# Nanobody design against a 7TM-DISM receptor domain

The target was a 7TM-DISM receptor extracellular domain-containing protein from Campylobacterota.

Target sequence: MRLLFITFSLCIHLFGYDAFEIKSSLENFNSAPYTFYIQDKNNSLSSEDILTHQDLTQLKRNGQLANMLSPFWSRLEIKNGTDRIRHLILYNILPGTNYIDVYLYKNNTLEKKYLLGDMRKQSSKETLGRYAMFELLLEADAAYTIVSKVENYSIVNLSWILSDSNLFMTEESKKLGTVNNSVSIW

Starting nanobody, numbered sequentially along the chain: QVQLVESGGGSVQAGGSLRLSCAASGRTSSIYTMAWFRQAPGKERENVAVILVNSGVTYYAESVKGRFTISRDNAKNTVYLQMNSLKPEDTAVYYCAAANKFSSDVVAPSTYDYWGQGTQVTVSS

Co-folded model of the target and the binder:
């Protein structure tokens, strides 16, 4: 009985894309295996086009793509499989990426847009300030789609690294040698 | 440390609106998360809304979605709760809360280190 449902879900996922289901705490989780992408050769796609796109390519684990002087779009579907709200920090694995636009969807409705990247407004001189990063609050049992548009002069990496906020900030506090200082990565 | 002072509570007819304010003072630079909670007589204190200070990301309890809005004025270190379409069920003491550390459970009262004194909101039918 369970195997038949798994087979049906697998058939759906073979025509679609697998979502990552969060069931436990995360520390430096590489989401590339659950990420799909397309090159926007004509710079003509919208985030809505990506949200429903049927023919995306699965991202390799290292997440790296050759620069073809055009934008790349990625789609990452995640589900908070826990009964609690979760506060996550996401950062792009490649520091110094020029522009990253992030579109957070819940149930096909745009919840929030983030404008990231090293060529945007400089906010900090911290050594970690070159990473594009943002935070999310994921409601219990809810599914979200993260659509990203990446533009970079050099190589492109579409990998987001996910951590629960308390685990992320604890690690950064150890690197900075103090618990009381905020990490100035925002 | 951090002190939180609520204002704006009062009595209103059902369908009305109120705006609560929470002014933060003291060592506010370490505050990462602010929230509103409420407690009706004989009930547990419950989360109403959350705002992440740096990103402006918000969360709302299901019972208030579409009616309440949390916002923050960073320059004044003040958090607001705009309450529209008020119902008798919204009658409670409303508390402002702040956390100086990250936690994955932003709706739990235990996450918050600092609390205001509370302000009464009463909604009559």
């Amino acid at each position: 009985m369970r195997l038949l449902f798994i087979t049906f879900s697998l058939c759906i996922h073979l025509f679609g894309y697998d979502a990552f289901e969060i069931k436990s705490s995360l520390e430096n989780f590489n989401s590339a295996p659950y990420t799909f992408y397309i090159q926007d050769k004509n710079n003509s796609l919208s985030s809505e086009d990506i949200l429903t796109h049927q023919d995306l390519t699965q991202l390799k684990r290292n997440g790296q793509l050759a620069n073809m002087l055009s934008p790349f779009w990625s789609r990452l579907e995640i589900k908070n499989g826990t009964d609690r709200i979760r506060h996550l920090i996401l950062y792009n694995i490649l520091p110094g990426t020029n522009y990253i636009d992030v579109y957070l969807y819940k149930n096909n409705t745009l919840e929030k847009k983030y404008l990231l990247g090293d060529m945007r407004k400089q906010s900090s001189k911290e050594t970690l300030g070159r990473y594009a990063m943002f935070e999310l609050l994921l409601e219990a049992d809810a599914a979200y789609t993260i659509v990203s548009k990446v533009e970079n002069y050099s190589i492109v990496n579409l990998s987001w690294i996910l951590s629960d906020s308390n685990l992320f900030m604890t690690e950064e506090s150890k690197k900075l040698g103090t618990v009381n200082n905020s990490v100035s990565i925002w | 440390q951090v002190q939180l002072v609520e204002s704006g509570g009062g009595s209103v007819q059902a369908g009305g609106s109120l705006r609560l304010s929470c002014a933060a003072s003291g060592r506010t630079s370490s505050i990462y998360t602010m929230a509103w909670f409420r407690q009706a007589p004989g009930k547990e204190r419950e989360n109403v809304a959350v705002i992440l200070v740096n990103s402006g990301v918000t969360y709302y309890a299901e019972s208030v979605k579409g009616r309440f809005t949390i916002s923050r004025d960073n320059a004044k270190n003040t958090v607001y709760l705009q309450m529209n379409s008020l119902k008798p069920e919204d009658t409670a003491v409303y508390y402002c809360a702040a956390a100086n550390k990250f936690s994955s459970d932003v709706v739990a009262p235990s996450t918050y280190d600092y609390w205001g004194q509370g302000t009464q909101v009463t909604v009559s039918s």

All structures and shifts in binding were predicted computationally, and none was confirmed by measurement.

## CDR3 and CDR2 against target L137

The first candidate changed the starting binder by V106S, in CDR3, where valine packed against target I85 and L137. Carrying V106S, the binder was predicted to bind far more weakly than this parent. No reliable bound structure emerged, probably because a small, polar serine could not cover those two hydrophobic side chains.

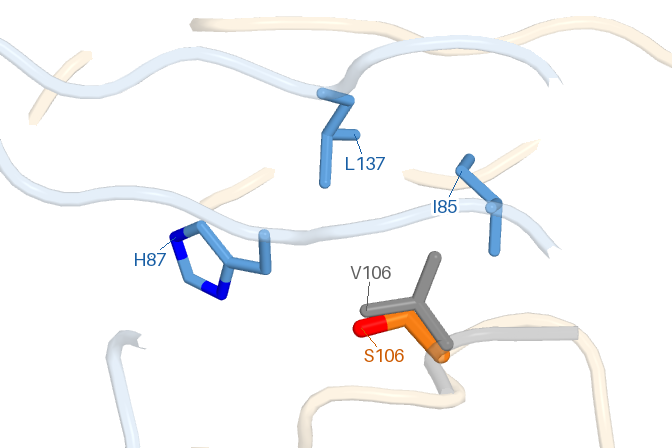
V106S beside target I85, H87 and L137, with the old side chain in gray, the new one in orange and target residues in blue. These views use one predicted model apiece and draw its polar contacts as dashes; only those that persist from model to model count as bonds in the text.

L52I altered a CDR2 leucine that rested against target H87, E135 and L137. Evaluating it suggested much poorer binding, and the binder could not be placed with confidence. Isoleucine is as large and as hydrophobic as leucine but branches nearer the backbone, so shape appeared to matter here.

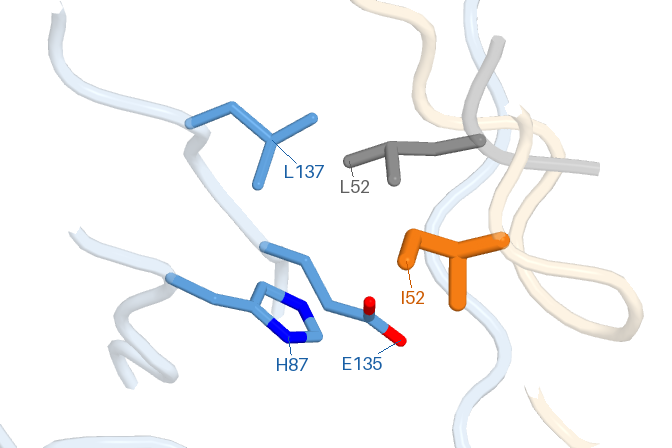
L52I with target H87, E135 and L137.

S55D replaced a CDR2 serine that lay against target E135 and hydrogen-bonded to it through both backbone and side chain. The change was predicted to be strongly affinity-reducing, with no dependable binding mode. Aspartate probably set a negative charge beside the glutamate while removing a hydroxyl that suited it.

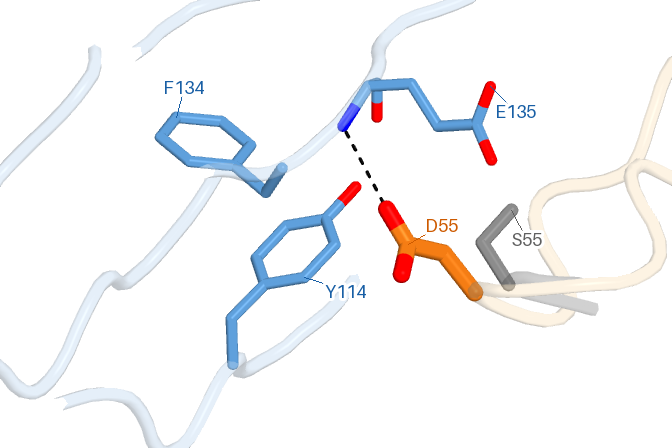
S55D with target Y114, F134 and E135.

## Contacts across the binder's loops

The next candidate combined Y32K, V57A and D113A. In CDR1, Y32 hydrogen-bonded to target S182; in CDR2, V57 leaned on target K112 and L137; in CDR3, D113 had no lasting contact. The prediction classed this mutant as sharply affinity-reducing and left its placement uncertain. Losing either the tyrosine's bond or the valine's packing could have contributed.

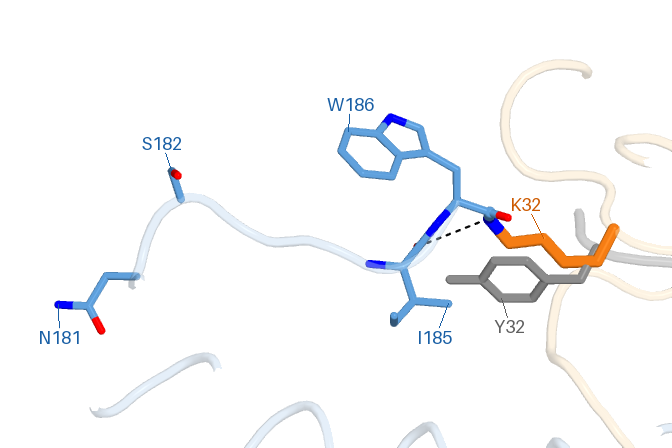
Y32K with target N181, S182, I185 and W186.

L52Y and S55Y changed the two CDR2 residues beside target E135, while F102M replaced a CDR3 ring touching target H87, S165, M169 and W186. When these were put into the binder, predicted affinity fell steeply, and no convincing complex formed. Two tyrosines may have crowded CDR2, although the methionine's share was unknown.

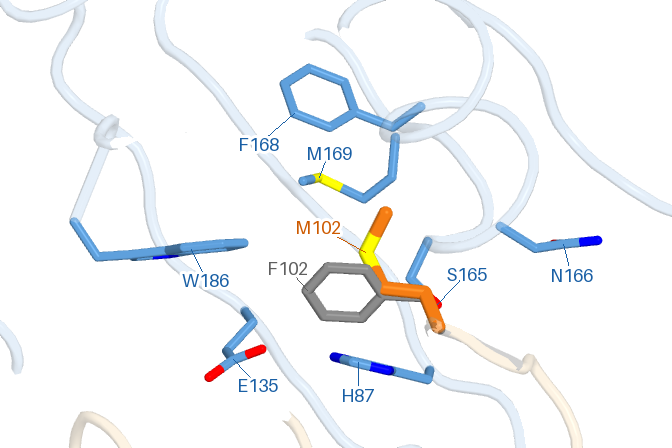
F102M, laid onto the parent's pose, with target H87, S165, M169 and W186.

L52F alone revisited the leucine against target H87, E135 and L137. Within the binder, this change greatly decreased predicted affinity and gave no trustworthy structure. Taken with L52I, it suggested a site fitted to leucine, where hydrophobicity alone was insufficient.

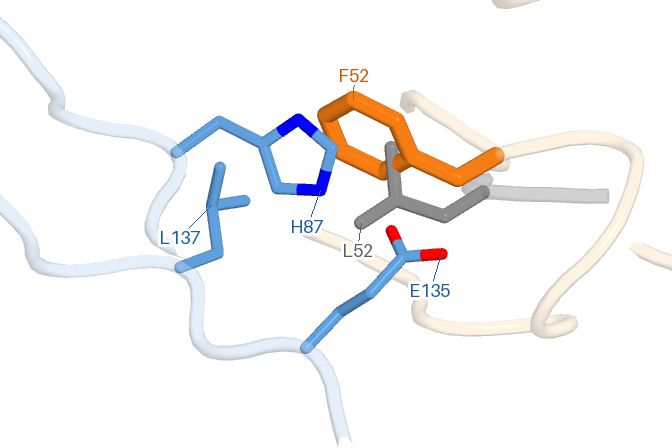
L52F with target H87, E135 and L137.

## CDR3 near target S165, and its CDR2 neighbours

S103L changed a CDR3 serine that only grazed target H87, S165 and N166. Carrying S103L, the binder was predicted to be stronger, and it became the parent. The leucine merely brushed S165 and N166, and binder F102 lost its contact with target W186. These contacts did not explain the gain.

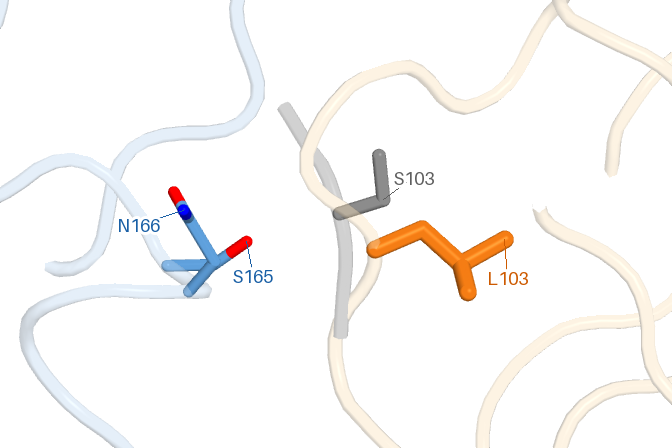
S103L with target S165 and N166.

L52Y, N100D and F102N followed. L52 still met target H87, E135 and L137, N100 in CDR3 had no regular partner, and F102 now lay against target H87, S165 and I185. Evaluation suggested far poorer binding, without a credible complex. An oversized ring at 52 or the loss of nonpolar surface at 102 might have been responsible.

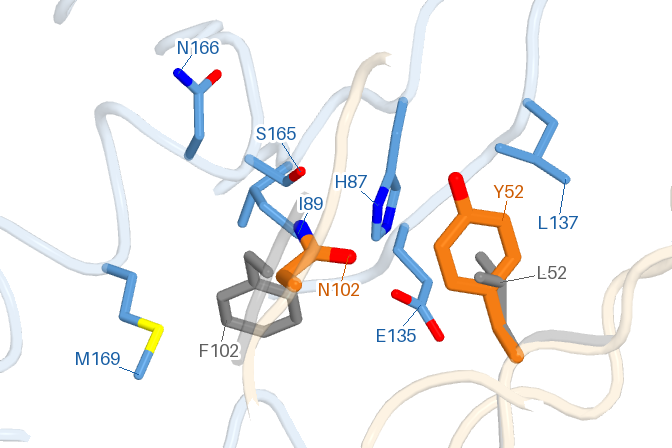
F102N and L52Y, laid onto the parent's pose, with target H87, E135, L137 and S165.

L103G removed the side chain that skimmed target S165 and N166. It was predicted to be affinity-reducing, even though the glycine backbone formed a hydrogen bond to target H87. Glycine allows many backbone conformations, so a looser loop may have cost more than the bond supplied.

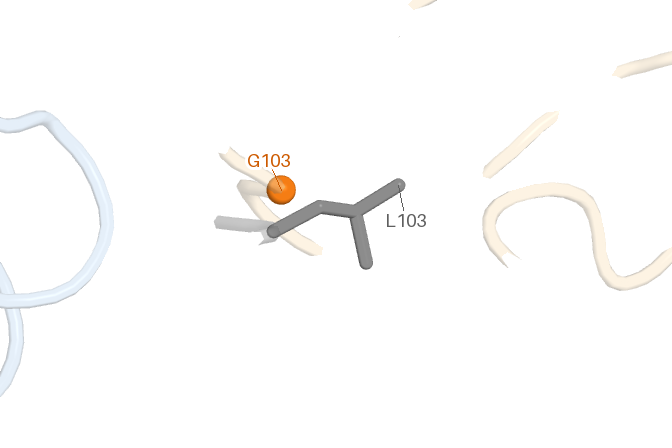
L103G, with no target residue close enough to be drawn.

Another candidate joined N54V in CDR2 with S104N and V106Q in CDR3. In the parent, N54 rested on target W186, S104 lightly touched target N166, and V106 packed against target I85. This mutant was classed as heavily affinity-reducing in the prediction, and its position was unresolved. A polar residue at 106 echoed V106S, but the other changes could also have mattered.

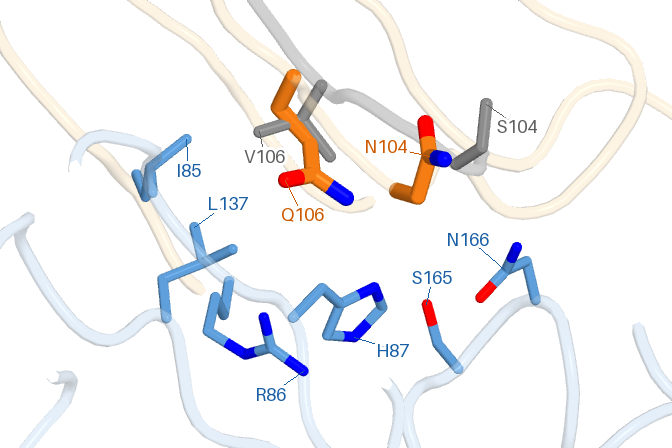
V106Q and S104N with target I85, H87, L137 and N166.

V106H changed only the valine against target I85. When histidine was introduced, computed affinity dropped sharply, with no reliable bound arrangement. Serine, glutamine and histidine differ in size but are all more polar than valine, suggesting that this patch preferred a nonpolar partner.

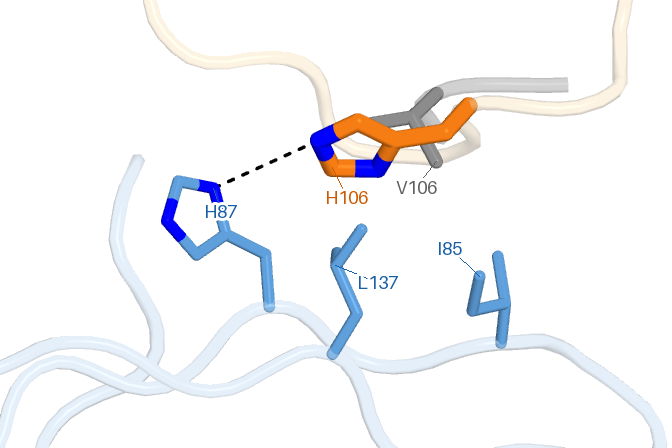
V106H with target I85, H87 and L137.

L52H, S55K and S104I came together. L52 contacted target H87, E135 and L137, S55 hydrogen-bonded to target E135 and, through its backbone, K112, and S104 grazed target N166. These changes greatly decreased predicted affinity and left the complex undefined. Lysine could in principle pair with E135, but it may have been too long, or the loss of L52 may have dominated.

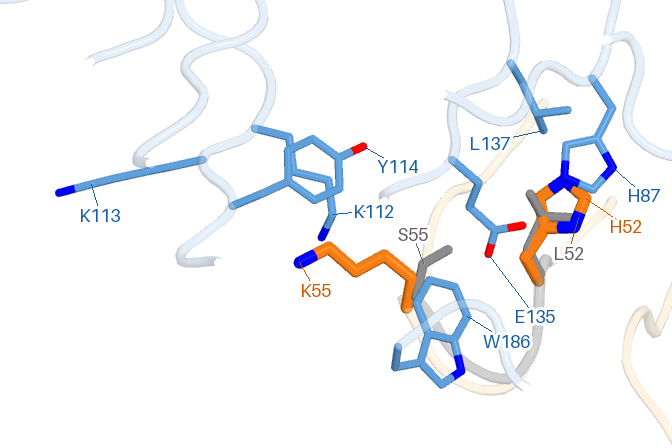
S55K and L52H, laid onto the parent's pose, with target H87, K112, E135 and L137.

S55G, N100F and F102Y altered the serine bonded to target K112 and E135, the unpartnered asparagine, and the ring against target H87, S165 and I185. Carrying all three, the binder was predicted to be much weaker and could not be positioned reliably. Losing the serine hydroxyl was one plausible cause, though it was not isolated.

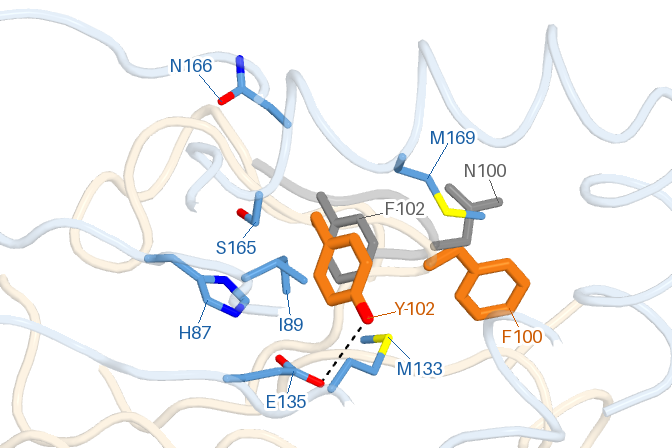
F102Y and N100F with target H87, I89, E135 and S165.

The following candidate carried V57N, F102L and L103R. V57 had packed against target K112 and L137, F102 against target H87, S165 and I185, and L103 faintly against target S165 and N166. Evaluating the set suggested better binding, and it became the parent.

N57 kept the K112 contact and added a hydrogen bond to target Y114. L102 rested on S165, to which R103 hydrogen-bonded through its backbone. The unchanged binder S104 gained hydrogen bonds to target D164 and to the H87 backbone, including one from its own backbone. CDR3 seemed to have settled closer to the target's strands, but this comparison could not credit any single change.

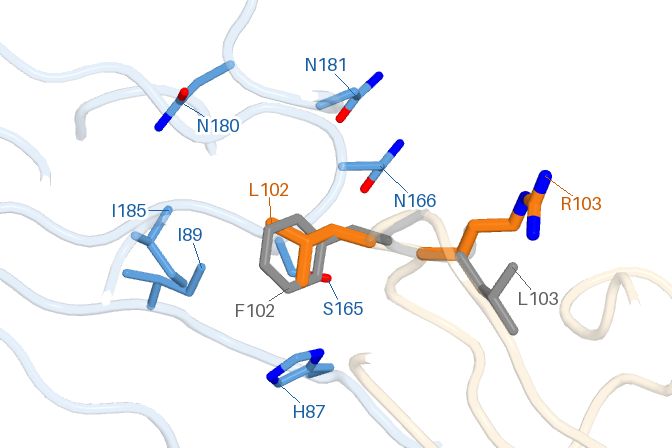
F102L and L103R with target H87, I89, S165 and N166.

L102R, S104R and D105H then changed the CDR3 leucine on target S165, the serine bonded to target H87 and D164, and the aspartate against target R84. They were predicted to be severely affinity-reducing, yielding no dependable structure. Two long arginines may have disrupted the close fit, and histidine removed a negative charge beside R84.

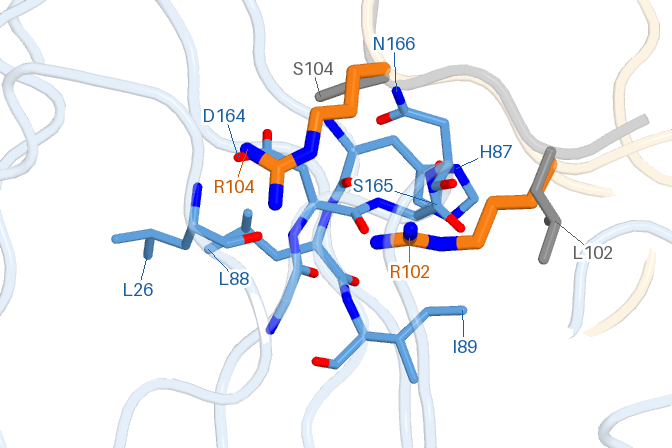
S104R and L102R, laid onto the parent's pose, with target H87, D164, S165 and N166.

## CDR1, the H87 patch and target V183

Y32W, L52V and R103E formed the next candidate. Y32 now hydrogen-bonded to the backbone of target V183, L52 lay on target H87, E135 and L137, and the R103 backbone bonded to target S165. The prediction classed this mutant as strongly affinity-reducing, with no clear binding mode. Tryptophan lacked the tyrosine hydroxyl, valine branched like isoleucine, and glutamate reversed a charge; any might have contributed.

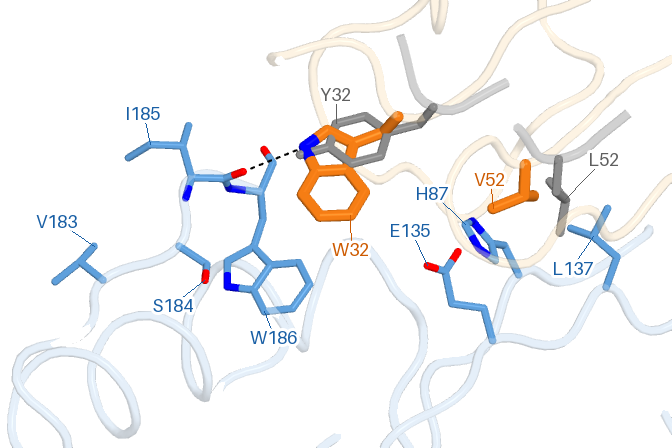
Y32W and L52V with target H87, E135, L137 and V183.

Y32F and L52F changed the same tyrosine and leucine, while N54E replaced the asparagine on target W186. When these were added, predicted affinity fell a long way, and no firm placement emerged. L52F had been damaging alone in an earlier parent, so little could be inferred about the other two.

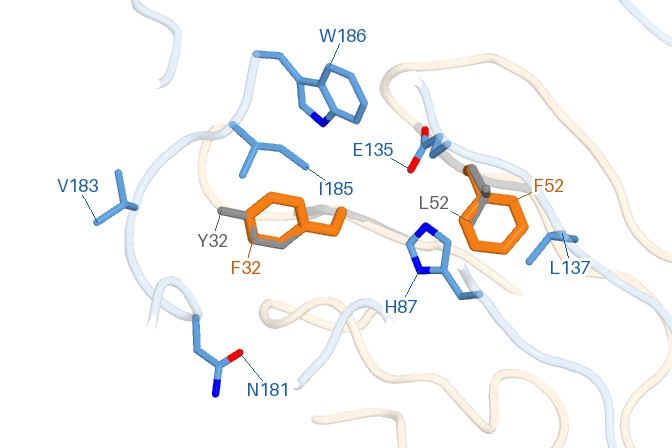
Y32F and L52F, laid onto the parent's pose, with target H87, E135, L137 and V183.

L102F restored phenylalanine where leucine touched only target S165. Within the binder, this change decreased predicted affinity. The ring reached target H87, S165, M169 and V183, but binder D105 lost its contact with target R84. Broader packing at one position may have shifted the loop at another's expense, and in this background leucine was preferred.

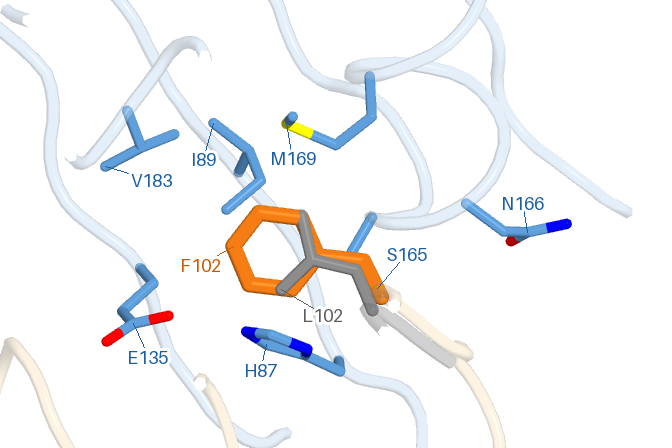
L102F with target H87, S165, M169 and V183.

## What the target favored

The best design carried V57N, F102L and S103R, the last reached by way of leucine. It was predicted to bind far better than the starting nanobody, with a confidently modelled interface.

Final sequence: QVQLVESGGGSVQAGGSLRLSCAASGRTSSIYTMAWFRQAPGKERENVAVILVNSGNTYYAESVKGRFTISRDNAKNTVYLQMNSLKPEDTAVYYCAAANKLRSDVVAPSTYDYWGQGTQVTVSS

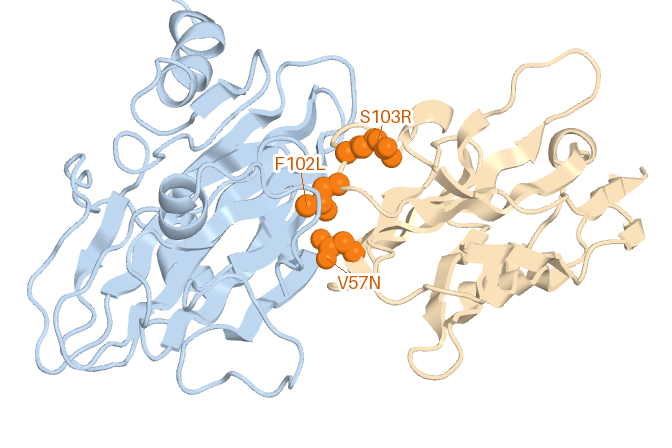
The whole final complex, with the target in pale blue, the binder in pale orange and side chains differing from the start as orange spheres.

The predictions favored nonpolar cover for the target's I85, H87 and L137 patch: leucine specifically at binder position 52 and valine at 106, with V107 and Y59 also on I85. Around this core they favored small hydrogen-bonding residues, with binder S55 facing target E135 and binder S104 facing target H87 and D164. Leucine was preferred to phenylalanine at 102 in the final loop, while asparagine at 57 and arginine at 103 were supported only in combination.

At the edges, the model retained binder Y32 on the target V183 backbone, N54 on target W186, D105 beside target R84, and a salt bridge from framework K65 to target E139. None of these was tested alone.

The predictions argued against reshaping position 52, placing polar residues at 106, bringing a negative charge to 55, or using glycine at 103. An added hydrogen bond or wider packing did not by itself ensure better predicted binding.